# Minibinder design against UPF0102 protein FMM68_12145

The target is UPF0102 protein FMM68_12145, from Clostridia.

Target sequence: MDTKQIGEFGERAAGKYLADKGYRIIRYNFRLKMGEVDIIAQKDSCIVFVEVKTRKNNLFGEPSEYVNRNKQMRIRKAAACYTDIINNDVRFDVIEVFYEQRGAEMAVKKINHIENAF

Starting binder sequence: NEREELRERAKELMRELRRELKRAQQNGDDPAKIDAIKTLMALILETAQTPDPATKRKEARAIRDALEEIIKQ

This is the structural model for those sequences.
């Protein structure tokens, strides 16, 4: 299973998690030349820009830097170009999807949702 | 109050930057100018996450100053 397939699994799992929590999924993989956002979602009047991290194992400790400064700026640039931000509150989240492999398939082991990650 | 006033100033600044971006893109301006405008827009979103009002004012002033320099070009 390649990196692209793992990433797609993680993004779909994160999207399902958000939908189950009452978020409306607006878009997956919003990409511009200067930046990209994995998921754009909405809850109430807040537009949430989500970075998805897909991991096979859960090593202890939560690093204080989930998204480095350059990646944060790329995400913010893409968000600023999204058309509806002026009329809404804006939030930047990280979702970690921990998976395990069951034969030829992957299963979600745990999801860690960090609101206002940056 | 001060927090709400700063939020409204940020929204106004974002509107000005979006207008300038549209104008620069339509005119085929230098890609470096377009990227500078987008960087300022991203900095406004970052400033919105800054909790300290004094720091927020300083950052907003810096963004305003940079926008004025871009317009002079």
């Amino acid at each position: 299973m390649d990196t692209k397939q793992i990433g797609e699994f993680g993004e779909r799992a994160a999207g399902k998690y958000l939908a189950d929590k009452g978020y409306r999924i607006i878009r997956y993989n919003f990409r511009l030349k200067m930046g990209e956002v994995d998921i754009i979602a909405q809850k109430d009047s807040c537009i949430v820009f989500v970075e998805v991290k897909t991991r096979k194992n859960n090593l202890f400790g939560e690093p204080s830097e989930y998204v480095n400064r350059n990646k944060q700026m790329r995400i913010r640039k893409a968000a600023a170009c999204y058309t509806d931000i002026i009329n809404n509150d804006v939030r930047f989240d990280v979702i970690e999807v921990f998976y395990e492999q069951r034969g030829a398939e992957m299963a979600v082991k745990k999801i860690n949702h960090i609101e206002n990650a940056f | 109050n001060e927090r709400e006033e700063l939020r409204e100033r940020a929204k106004e600044l974002m509107r000005e930057l979006r207008r300038e971006l549209k104008r620069a893109q339509q005119n085929g301006d230098d890609p470096a100018k377009i990227d500078a405008i987008k960087t300022l827009m991203a900095l406004i979103l970052e400033t919105a996450q800054t909790p300290d009002p004094a720091t927020k004012r300083k950052e907003a002033r810096a963004i305003r100053d940079a926008l004025e320099e871009i317009i002079k070009q």

Nothing here comes from an experiment: every structure and every outcome is a computed prediction.

## Contacts with the target's Asp89 and Lys33

Candidate 1 applies p.Arg7Lys/p.Gln25Lys/p.Pro31Asp to the starting binder. Arg7, in the binder's first helix, forms a salt bridge with target Asp89, while Gln25 and Pro31 have no lasting contact with the target. Predicted binding is improved, and this design becomes the current lead. Lys7 keeps the bridge, Lys25 stays out of contact, and Asp31, in the second helix, pairs with target Lys33. Elsewhere, binder Asp35 replaces binder Lys38 against target Met34, and binder Gln49 gains a hydrogen bond to target Arg76. The added charge pair may help, although the swaps are not tested separately.

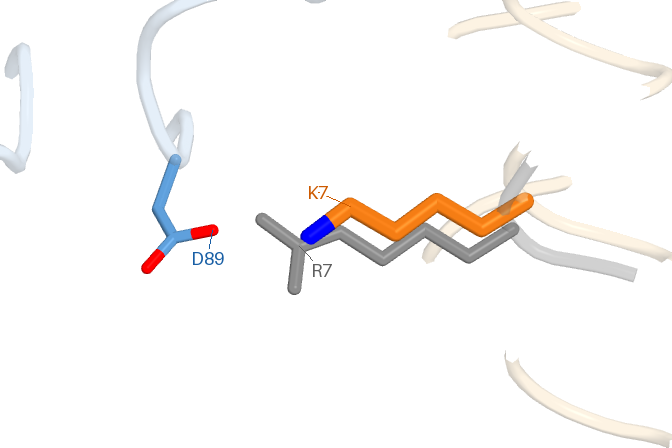
The p.Arg7Lys swap beside target Asp89, with the old side chain in gray, the new one in orange and target residues in blue. Here and below, any dashes link polar atoms that lie close in one sampled model; the discussion ignores those that don't recur across predictions.

## The face along the target's helix

In candidate 2, p.Arg18Gly/p.Ala42Gly, the first helix gives up a hydrogen bond to the backbone of target Ala80, and the second gives up a methyl group resting on target Met73, Arg76 and Lys77. The modelled interaction gets much weaker, and no reliable binding arrangement emerges. Glycine offers no side chain for either contact and tends to destabilize helices, so both effects may contribute.

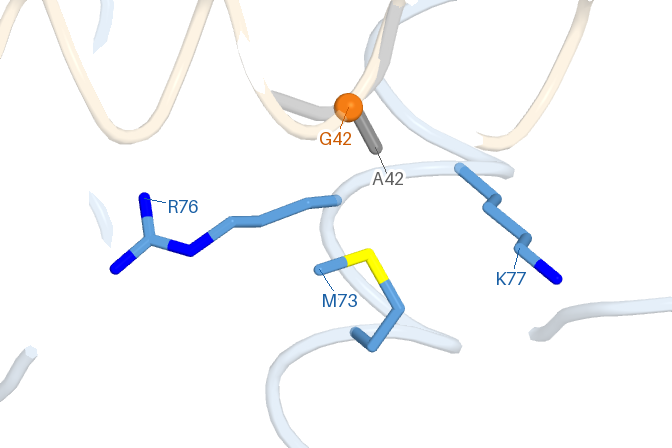
The p.Ala42Gly swap, laid onto the earlier design's pose, with target Met73, Arg76 and Lys77.

Candidate 3 is p.Ala10Asp/p.Lys38Arg/p.Met41Asp. Binder Ala10 makes no regular contact, Lys38 lies against target Cys81, and Met41 covers target Ala80. It comes out far behind in the prediction, with its placement uncertain. Asp41 is a plausible cause, since a carboxylate pressed against a nonpolar patch loses water without finding a partner.

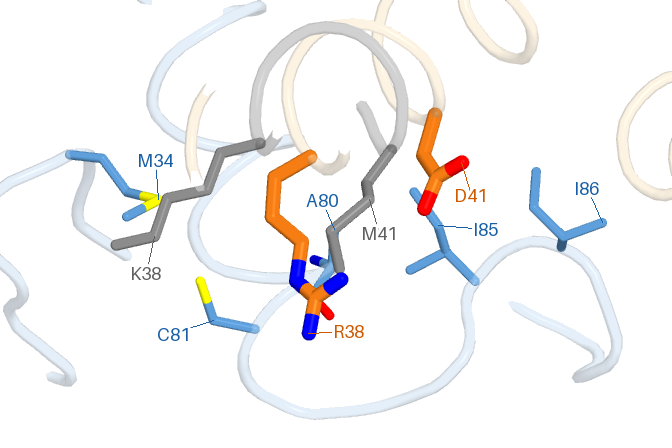
The p.Lys38Arg/p.Met41Asp swaps among target Met34, Ala80, Cys81, Ile85 and Ile86.

Candidate 4, p.Asp35Glu/p.Thr39Ile, changes two binder residues that hold target Lys77: Asp35 by a salt bridge and Thr39 by a hydrogen bond. Asp35 also touches target Met34. Predicted binding is sharply reduced, leaving no trustworthy model of the complex. Isoleucine has no hydroxyl to offer the lysine, and the longer glutamate may position its charge less well.

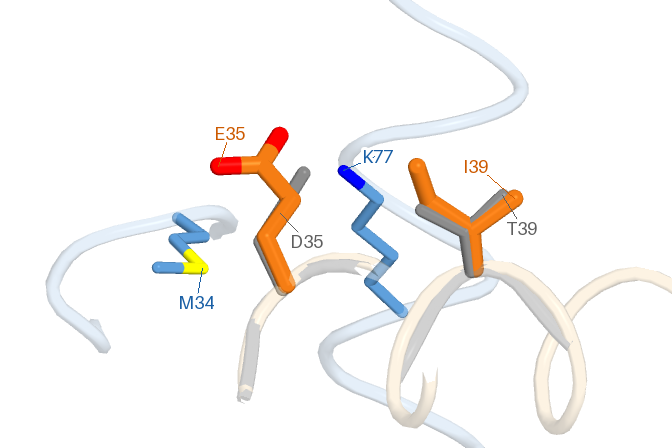
The p.Asp35Glu/p.Thr39Ile swaps, laid onto the earlier design's pose, with target Met34 and Lys77.

Two arginines of the binder's first helix change in candidate 5, p.Arg15Gln/p.Arg18Met. Arg15 leans on target Ile86, and Arg18 bonds to the backbone of target Ala80. The design is far inferior by the score and cannot be placed with confidence. Methionine is long but cannot donate a side-chain hydrogen bond, which suggests that position 18 needs a polar tip as well as reach.

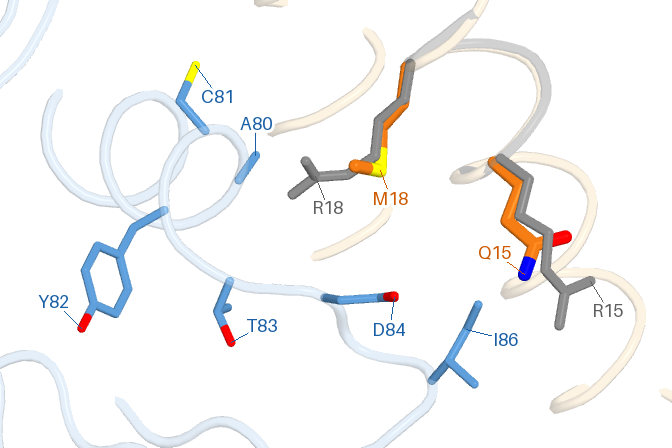
The p.Arg15Gln/p.Arg18Met swaps, laid onto the earlier design's pose, with target Ala80 through Asp84 and Ile86.

Candidate 6 carries p.Lys38Arg/p.Thr39Glu/p.Ala42Asp/p.Glu46Tyr along the binder's second helix. Lys38 touches target Cys81, Thr39 bonds to target Lys77, and Ala42 sits against the target's helix. Glu46 pairs with target Arg69 and lies along target Arg76. The modelled interaction becomes much weaker, with no dependable pose. Asp42 may be too bulky and polar for alanine's place, even with basic residues nearby, but any of the swaps could be responsible.

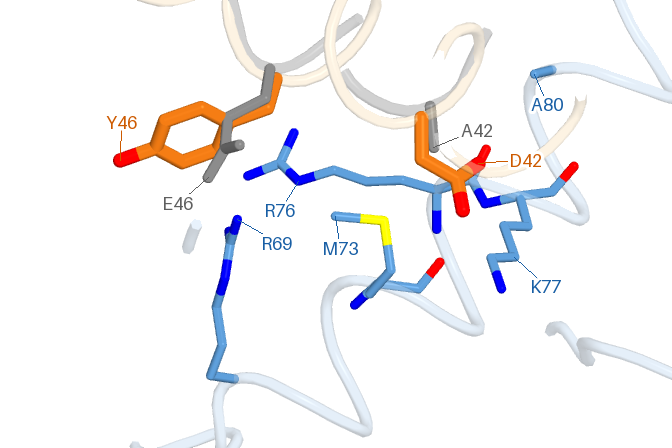
The p.Ala42Asp/p.Glu46Tyr swaps, laid onto the earlier design's pose, with target Arg69, Met73, Arg76, Lys77 and Ala80.

With p.Ala10Glu/p.Met41Arg, candidate 7 replaces a binder alanine that has no steady contact and the methionine over target Ala80. It falls far behind the current lead in the prediction, and its position on the target is unresolved. A positive charge at 41 may suit this nonpolar spot as poorly as a negative one. However, this design and candidate 3 both put an acid at position 10, which could disturb the binder's own fold.

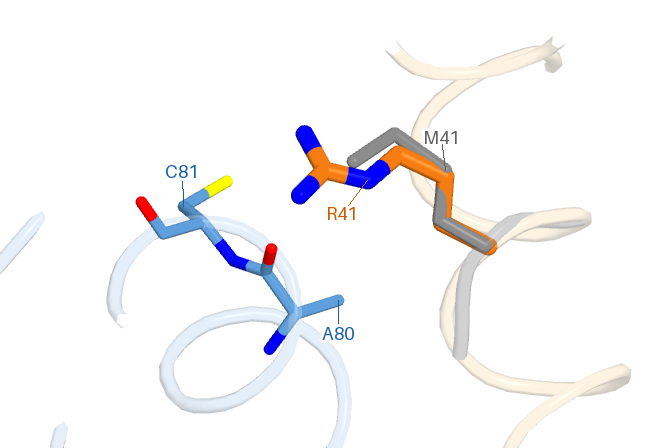
The p.Met41Arg swap, laid onto the earlier design's pose, with target Ala80 and Cys81.

Candidate 8 combines p.Asp35Tyr/p.Met41Ser/p.Ala42Glu/p.Gln49Met. Binder Asp35 contacts target Met34 and Lys77, Met41 and Ala42 rest on the target's helix, and Gln49 hydrogen-bonds to target Arg76 and the backbone of target Phe118. Predicted binding is greatly reduced, and no convincing complex forms. The swaps probably remove polar links at both ends of the second helix while spoiling the nonpolar fit in its middle.

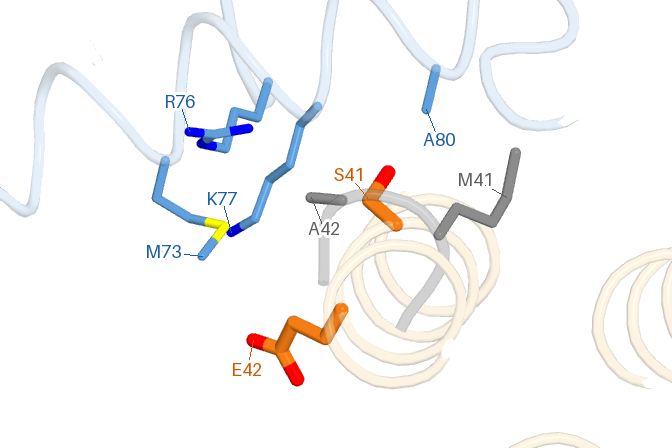
The p.Met41Ser/p.Ala42Glu swaps near target Met73, Arg76, Lys77 and Ala80.

Candidate 9 is p.Arg18Leu/p.Asp31Arg/p.Ala42Ser/p.Glu46Ala. In the current lead, Arg18 bonds to target Ala80, Asp31 pairs with target Lys33, Ala42 meets the target's helix, and Glu46 reaches target Arg69 and Arg76. By the score, the result is far inferior, and its pose is unreliable. Leucine cannot make the backbone bond, Arg31 would face a like charge, and Ala46 has little reach, so the mild change to serine need not be the cause.

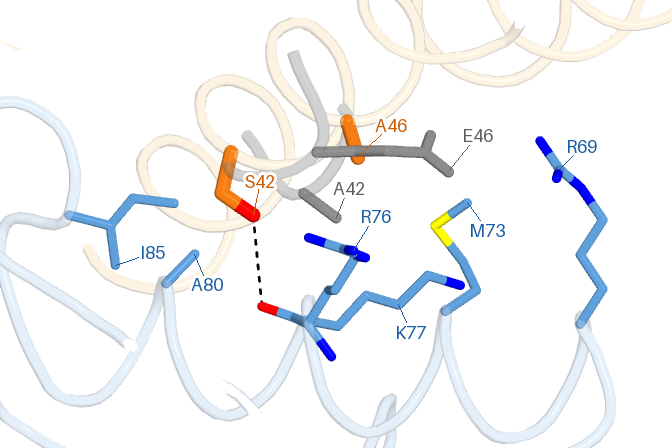
The p.Ala42Ser/p.Glu46Ala swaps with target Arg69, Met73, Arg76, Lys77, Ala80 and Ile85.

Candidate 10, p.Asp31Lys/p.Ala42Trp, alters the binder's partner for target Lys33 and the alanine beside target Met73, Arg76 and Lys77. The modelled interaction gets far weaker, and the binder finds no settled position. Tryptophan probably cannot fit where the helices approach so closely, and Lys31 would turn an attraction into a repulsion.

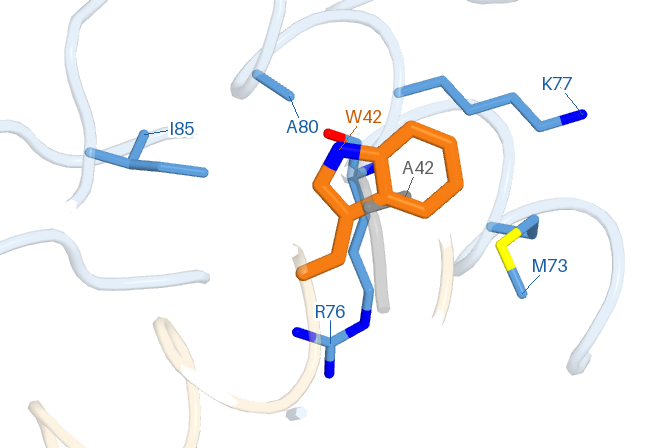
The p.Ala42Trp swap with target Met73, Arg76, Lys77, Ala80 and Ile85.

Candidate 11 makes the single swap p.Glu46Gly, at the binder residue that bridges to target Arg69 and lies along target Arg76. Predicted binding is strongly reduced, with no credible pose. Position 46 therefore matters in its own right. Lost packing against the arginine and a more flexible helix are both possible reasons, and this swap cannot separate them from the loss of charge.

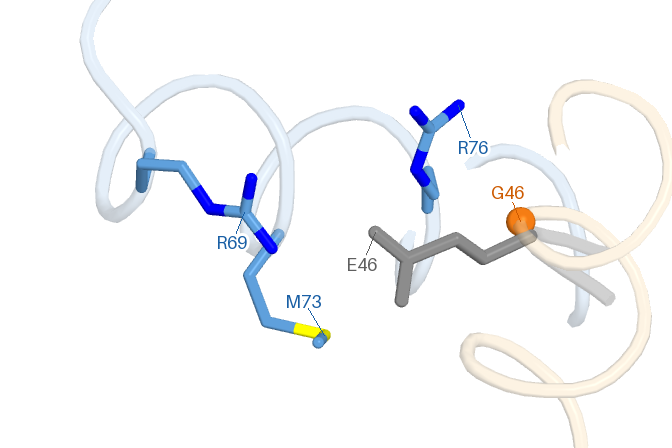
The p.Glu46Gly swap with target Arg69, Met73 and Arg76.

## From the target's Met34 to its Phe92

In candidate 12, p.Lys38Glu/p.Arg61Asn, the old Lys38 touches target Cys81, while Arg61, in the binder's third helix, has no steady contact. The design comes out ahead in the prediction and becomes the current lead. Glu38 lies against target Met34 and Lys77, and Asn61 stays clear of the target. Binder Leu45 gains contact with target Phe92, and binder Asp35 leaves Met34. Removing a positive charge near Lys77 may help, though no salt bridge to Glu38 appears and the distant swap could contribute.

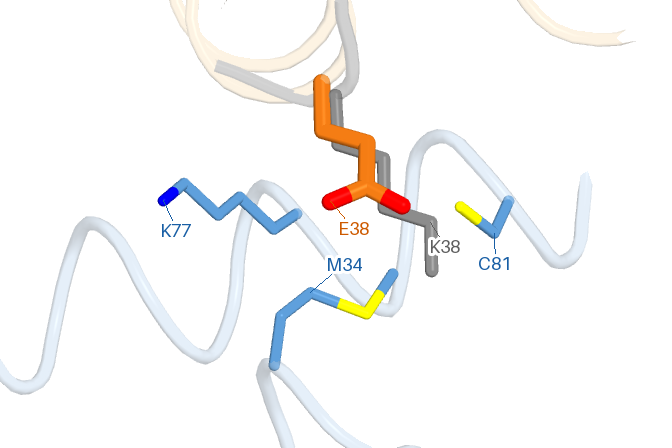
The p.Lys38Glu swap with target Met34, Lys77 and Cys81.

Candidate 13 introduces p.Lys11Tyr/p.Leu45Val/p.Gln49Ile. Binder Lys11 rests on target Ile86, Leu45 fits among target Ala79, Ala80, Ile85 and Phe92, and Gln49 bonds to target Arg76 and Phe118. The modelled interaction is much weaker. Tyr11 still touches Ile86, but Val45 reaches only Ala80 and Phe92, and Ile49 trades hydrogen bonds for packing on target Val90 and Phe92. Binder Glu46 gains a salt bridge to Arg76, while binder Lys7 loses target Asp89 and binder Arg15 loses Ile86. The new contacts apparently cannot compensate for an underfilled pocket and lost polar links.

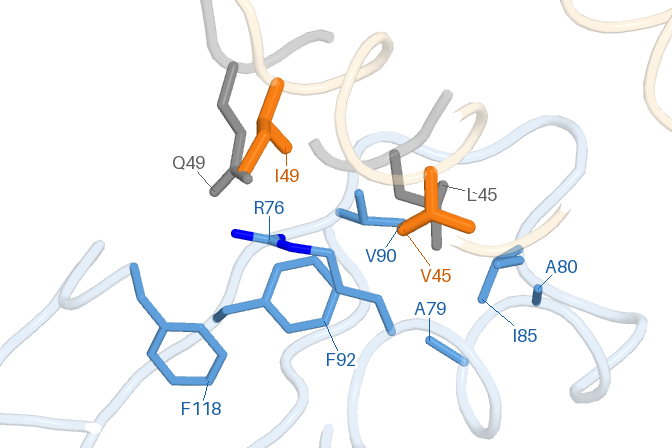
The p.Leu45Val/p.Gln49Ile swaps with target Arg76, Ala79, Ala80, Ile85, Val90, Phe92 and Phe118.

Candidate 14 reverses one charge with p.Glu46Lys. The binder's glutamate pairs with target Arg69 and lies along target Arg76. This design is superior by the score and takes over as the current lead. Lys46 keeps the packing on Arg76 without the salt bridge, while binder Arg18 gains contact with target Ile86 and binder Ala42 with target Met73. Taken with the glycine result, this suggests that a long, helix-friendly side chain matters more here than a negative charge. The contacts do not fully explain why lysine is preferred beside two arginines.

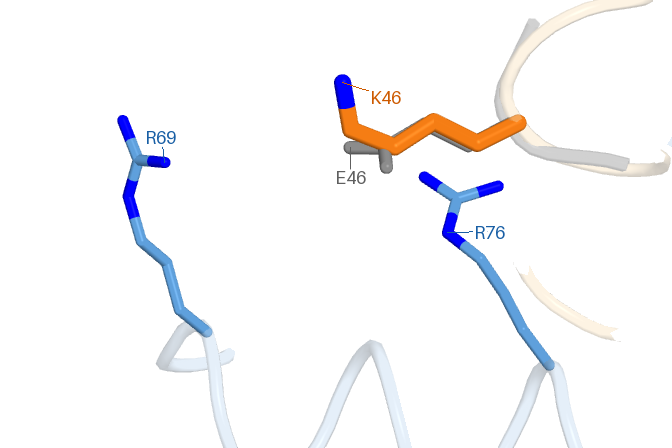
The p.Glu46Lys swap with target Arg69 and Arg76.

Candidate 15, p.Glu38Met/p.Ala42Lys/p.Lys46Ile, follows one face of the binder's second helix. Glu38 contacts target Met34 and Lys77, Ala42 contacts target Met73, Arg76 and Lys77, and Lys46 contacts Arg76. Predicted binding is heavily reduced, and the pose becomes uncertain. Lys42 would crowd a long, positive side chain between basic target residues, so the result says little about methionine at 38.

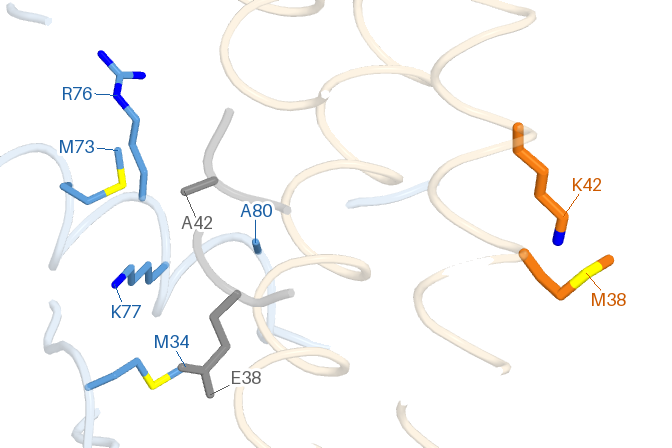
The p.Glu38Met/p.Ala42Lys swaps, laid onto the earlier design's pose, with target Met34, Met73, Arg76, Lys77 and Ala80.

Candidate 16 brings together p.Lys11Ala/p.Leu21Ile/p.Asp35Pro/p.Ala42Gly. Binder Lys11 touches target Ile86, Leu21 grazes target Cys81, Asp35 pairs with target Lys77, and Ala42 sits on the target's helix. In the prediction it trails far behind, without a well-defined complex. Proline cannot keep the salt bridge, and together with glycine it may unsettle the helix that carries most of the interface.

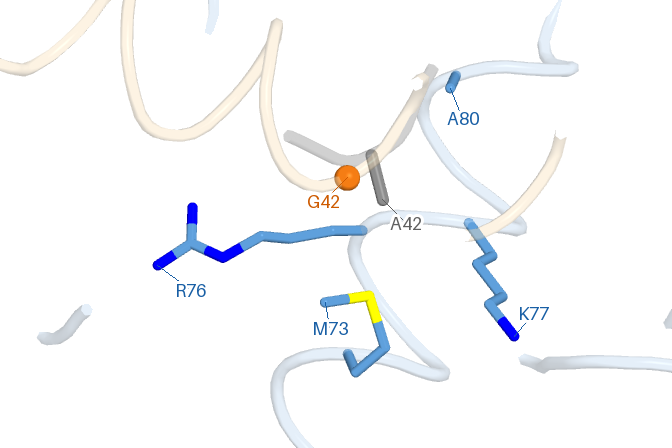
The p.Ala42Gly swap, laid onto the earlier design's pose, with target Met73, Arg76, Lys77 and Ala80.

For candidate 17, the swaps are p.Lys7Arg/p.Ala42Pro/p.Leu43Tyr/p.Lys46Arg. Binder Lys7 pairs with target Asp89, Ala42 meets the target's helix, Leu43 just brushes target Met73, and Lys46 lies along target Arg76. The modelled interaction weakens greatly, and no pose can be trusted. Pro42 is the likeliest culprit, because proline breaks backbone hydrogen bonding in the middle of a helix, but its effect is not isolated.

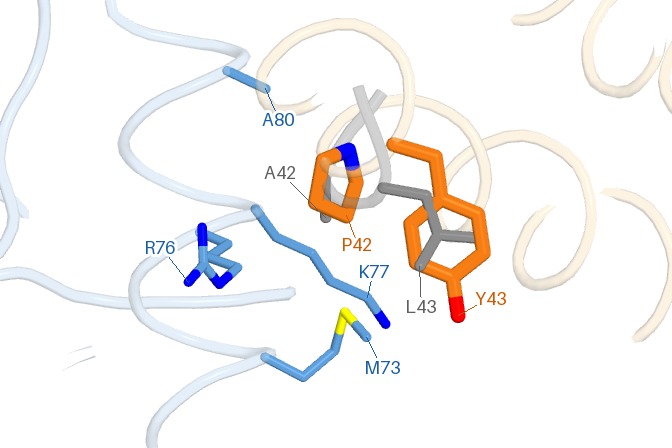
The p.Ala42Pro/p.Leu43Tyr swaps, laid onto the earlier design's pose, with target Met73, Arg76, Lys77 and Ala80.

Candidate 18 changes only the binder leucine that sits among target Ala79, Ala80, Ile85 and Phe92, with p.Leu45Tyr. It is far inferior by the score and has no reliable placement. The rigid ring and its hydroxyl are probably too large and polar for this pocket. Since the smaller valine makes fewer contacts in candidate 13, leucine appears to be a close match in size.

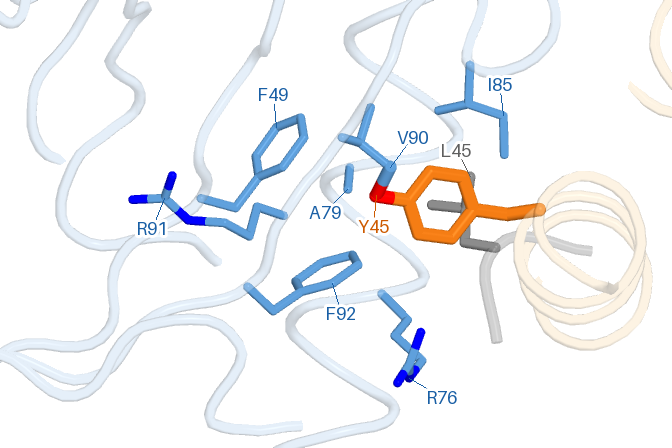
The p.Leu45Tyr swap with target Phe49, Arg76, Ala79, Ile85, Val90, Arg91 and Phe92.

Candidate 19 is p.Arg18Lys/p.Ala32Glu/p.Glu38Ile/p.Lys58Ala. Binder Arg18 bonds to the backbone of target Ala80, Tyr82 and Thr83 and touches target Ile86. Glu38 lies against target Met34 and Lys77, while Ala32 and Lys58 have no lasting contacts. Predicted binding is improved, and these swaps are kept. Lys18 retains the Ala80 bond and the Ile86 contact, and Ile38 touches target Cys81 as well as Met34 and Lys77. Glu32 and Ala58 stay off the interface, and binder Ala42 loses target Met73. Better nonpolar packing at 38 is a reasonable explanation, although no swap can be credited alone.

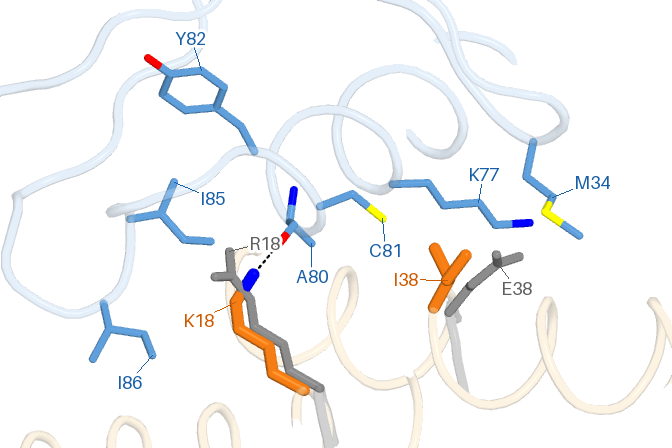
The p.Arg18Lys/p.Glu38Ile swaps with target Met34, Lys77, Ala80, Cys81, Tyr82, Ile85 and Ile86.

## The whole interface

Candidate 19 is the best design overall, and it also inherits swaps from candidates 1, 12 and 14. It comes out far ahead of the starting binder in the prediction, with a confidently modelled interface.

Its sequence is: NEREELKERAKELMRELKRELKRAKQNGDDDEKIDAIITLMALILKTAQTPDPATKRAEANAIRDALEEIIKQ

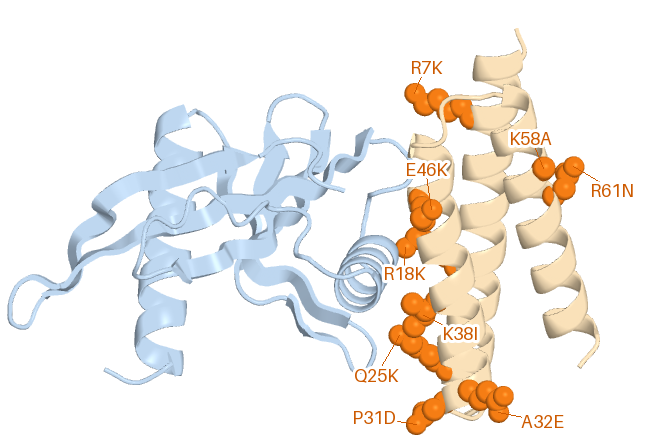
The whole final complex, with the target in pale blue, the binder in pale orange and side chains that differ from the start as orange spheres.

The predictions favor an unbroken second helix with a closely fitted, nonpolar center. Binder Ile38 covers target Met34, Lys77 and Cys81, Met41 covers target Ala80 and Cys81, and Leu45 fits against target Ala79, Ala80 and Ile85. Between them, position 42 seems to need alanine against target Arg76 and Lys77. Every design that replaces it falls far behind, though always with other swaps present. Position 46 favors a long side chain along Arg76, with lysine preferred to glutamate, and binder Leu43 adds contact with target Met73.

Around that center, the predictions favor acids at binder positions 31 and 35 for target Lys33 and Lys77, and glutamine at 49 for target Arg76 and the Phe118 backbone. On the binder's first helix, Lys11, Met14, Arg15 and Lys18 surround target Ile86, and position 18 appears to need a long hydrogen-bond donor, lysine or arginine, for the backbone of target Ala80.

The clearest changes to avoid are tyrosine at binder position 45 and glycine at 46, each of which greatly reduces predicted binding alone. Combined swaps also argue against charged or small polar residues at 41, positive charge at 31, loss of the donor at 18, and proline at 35 or 42.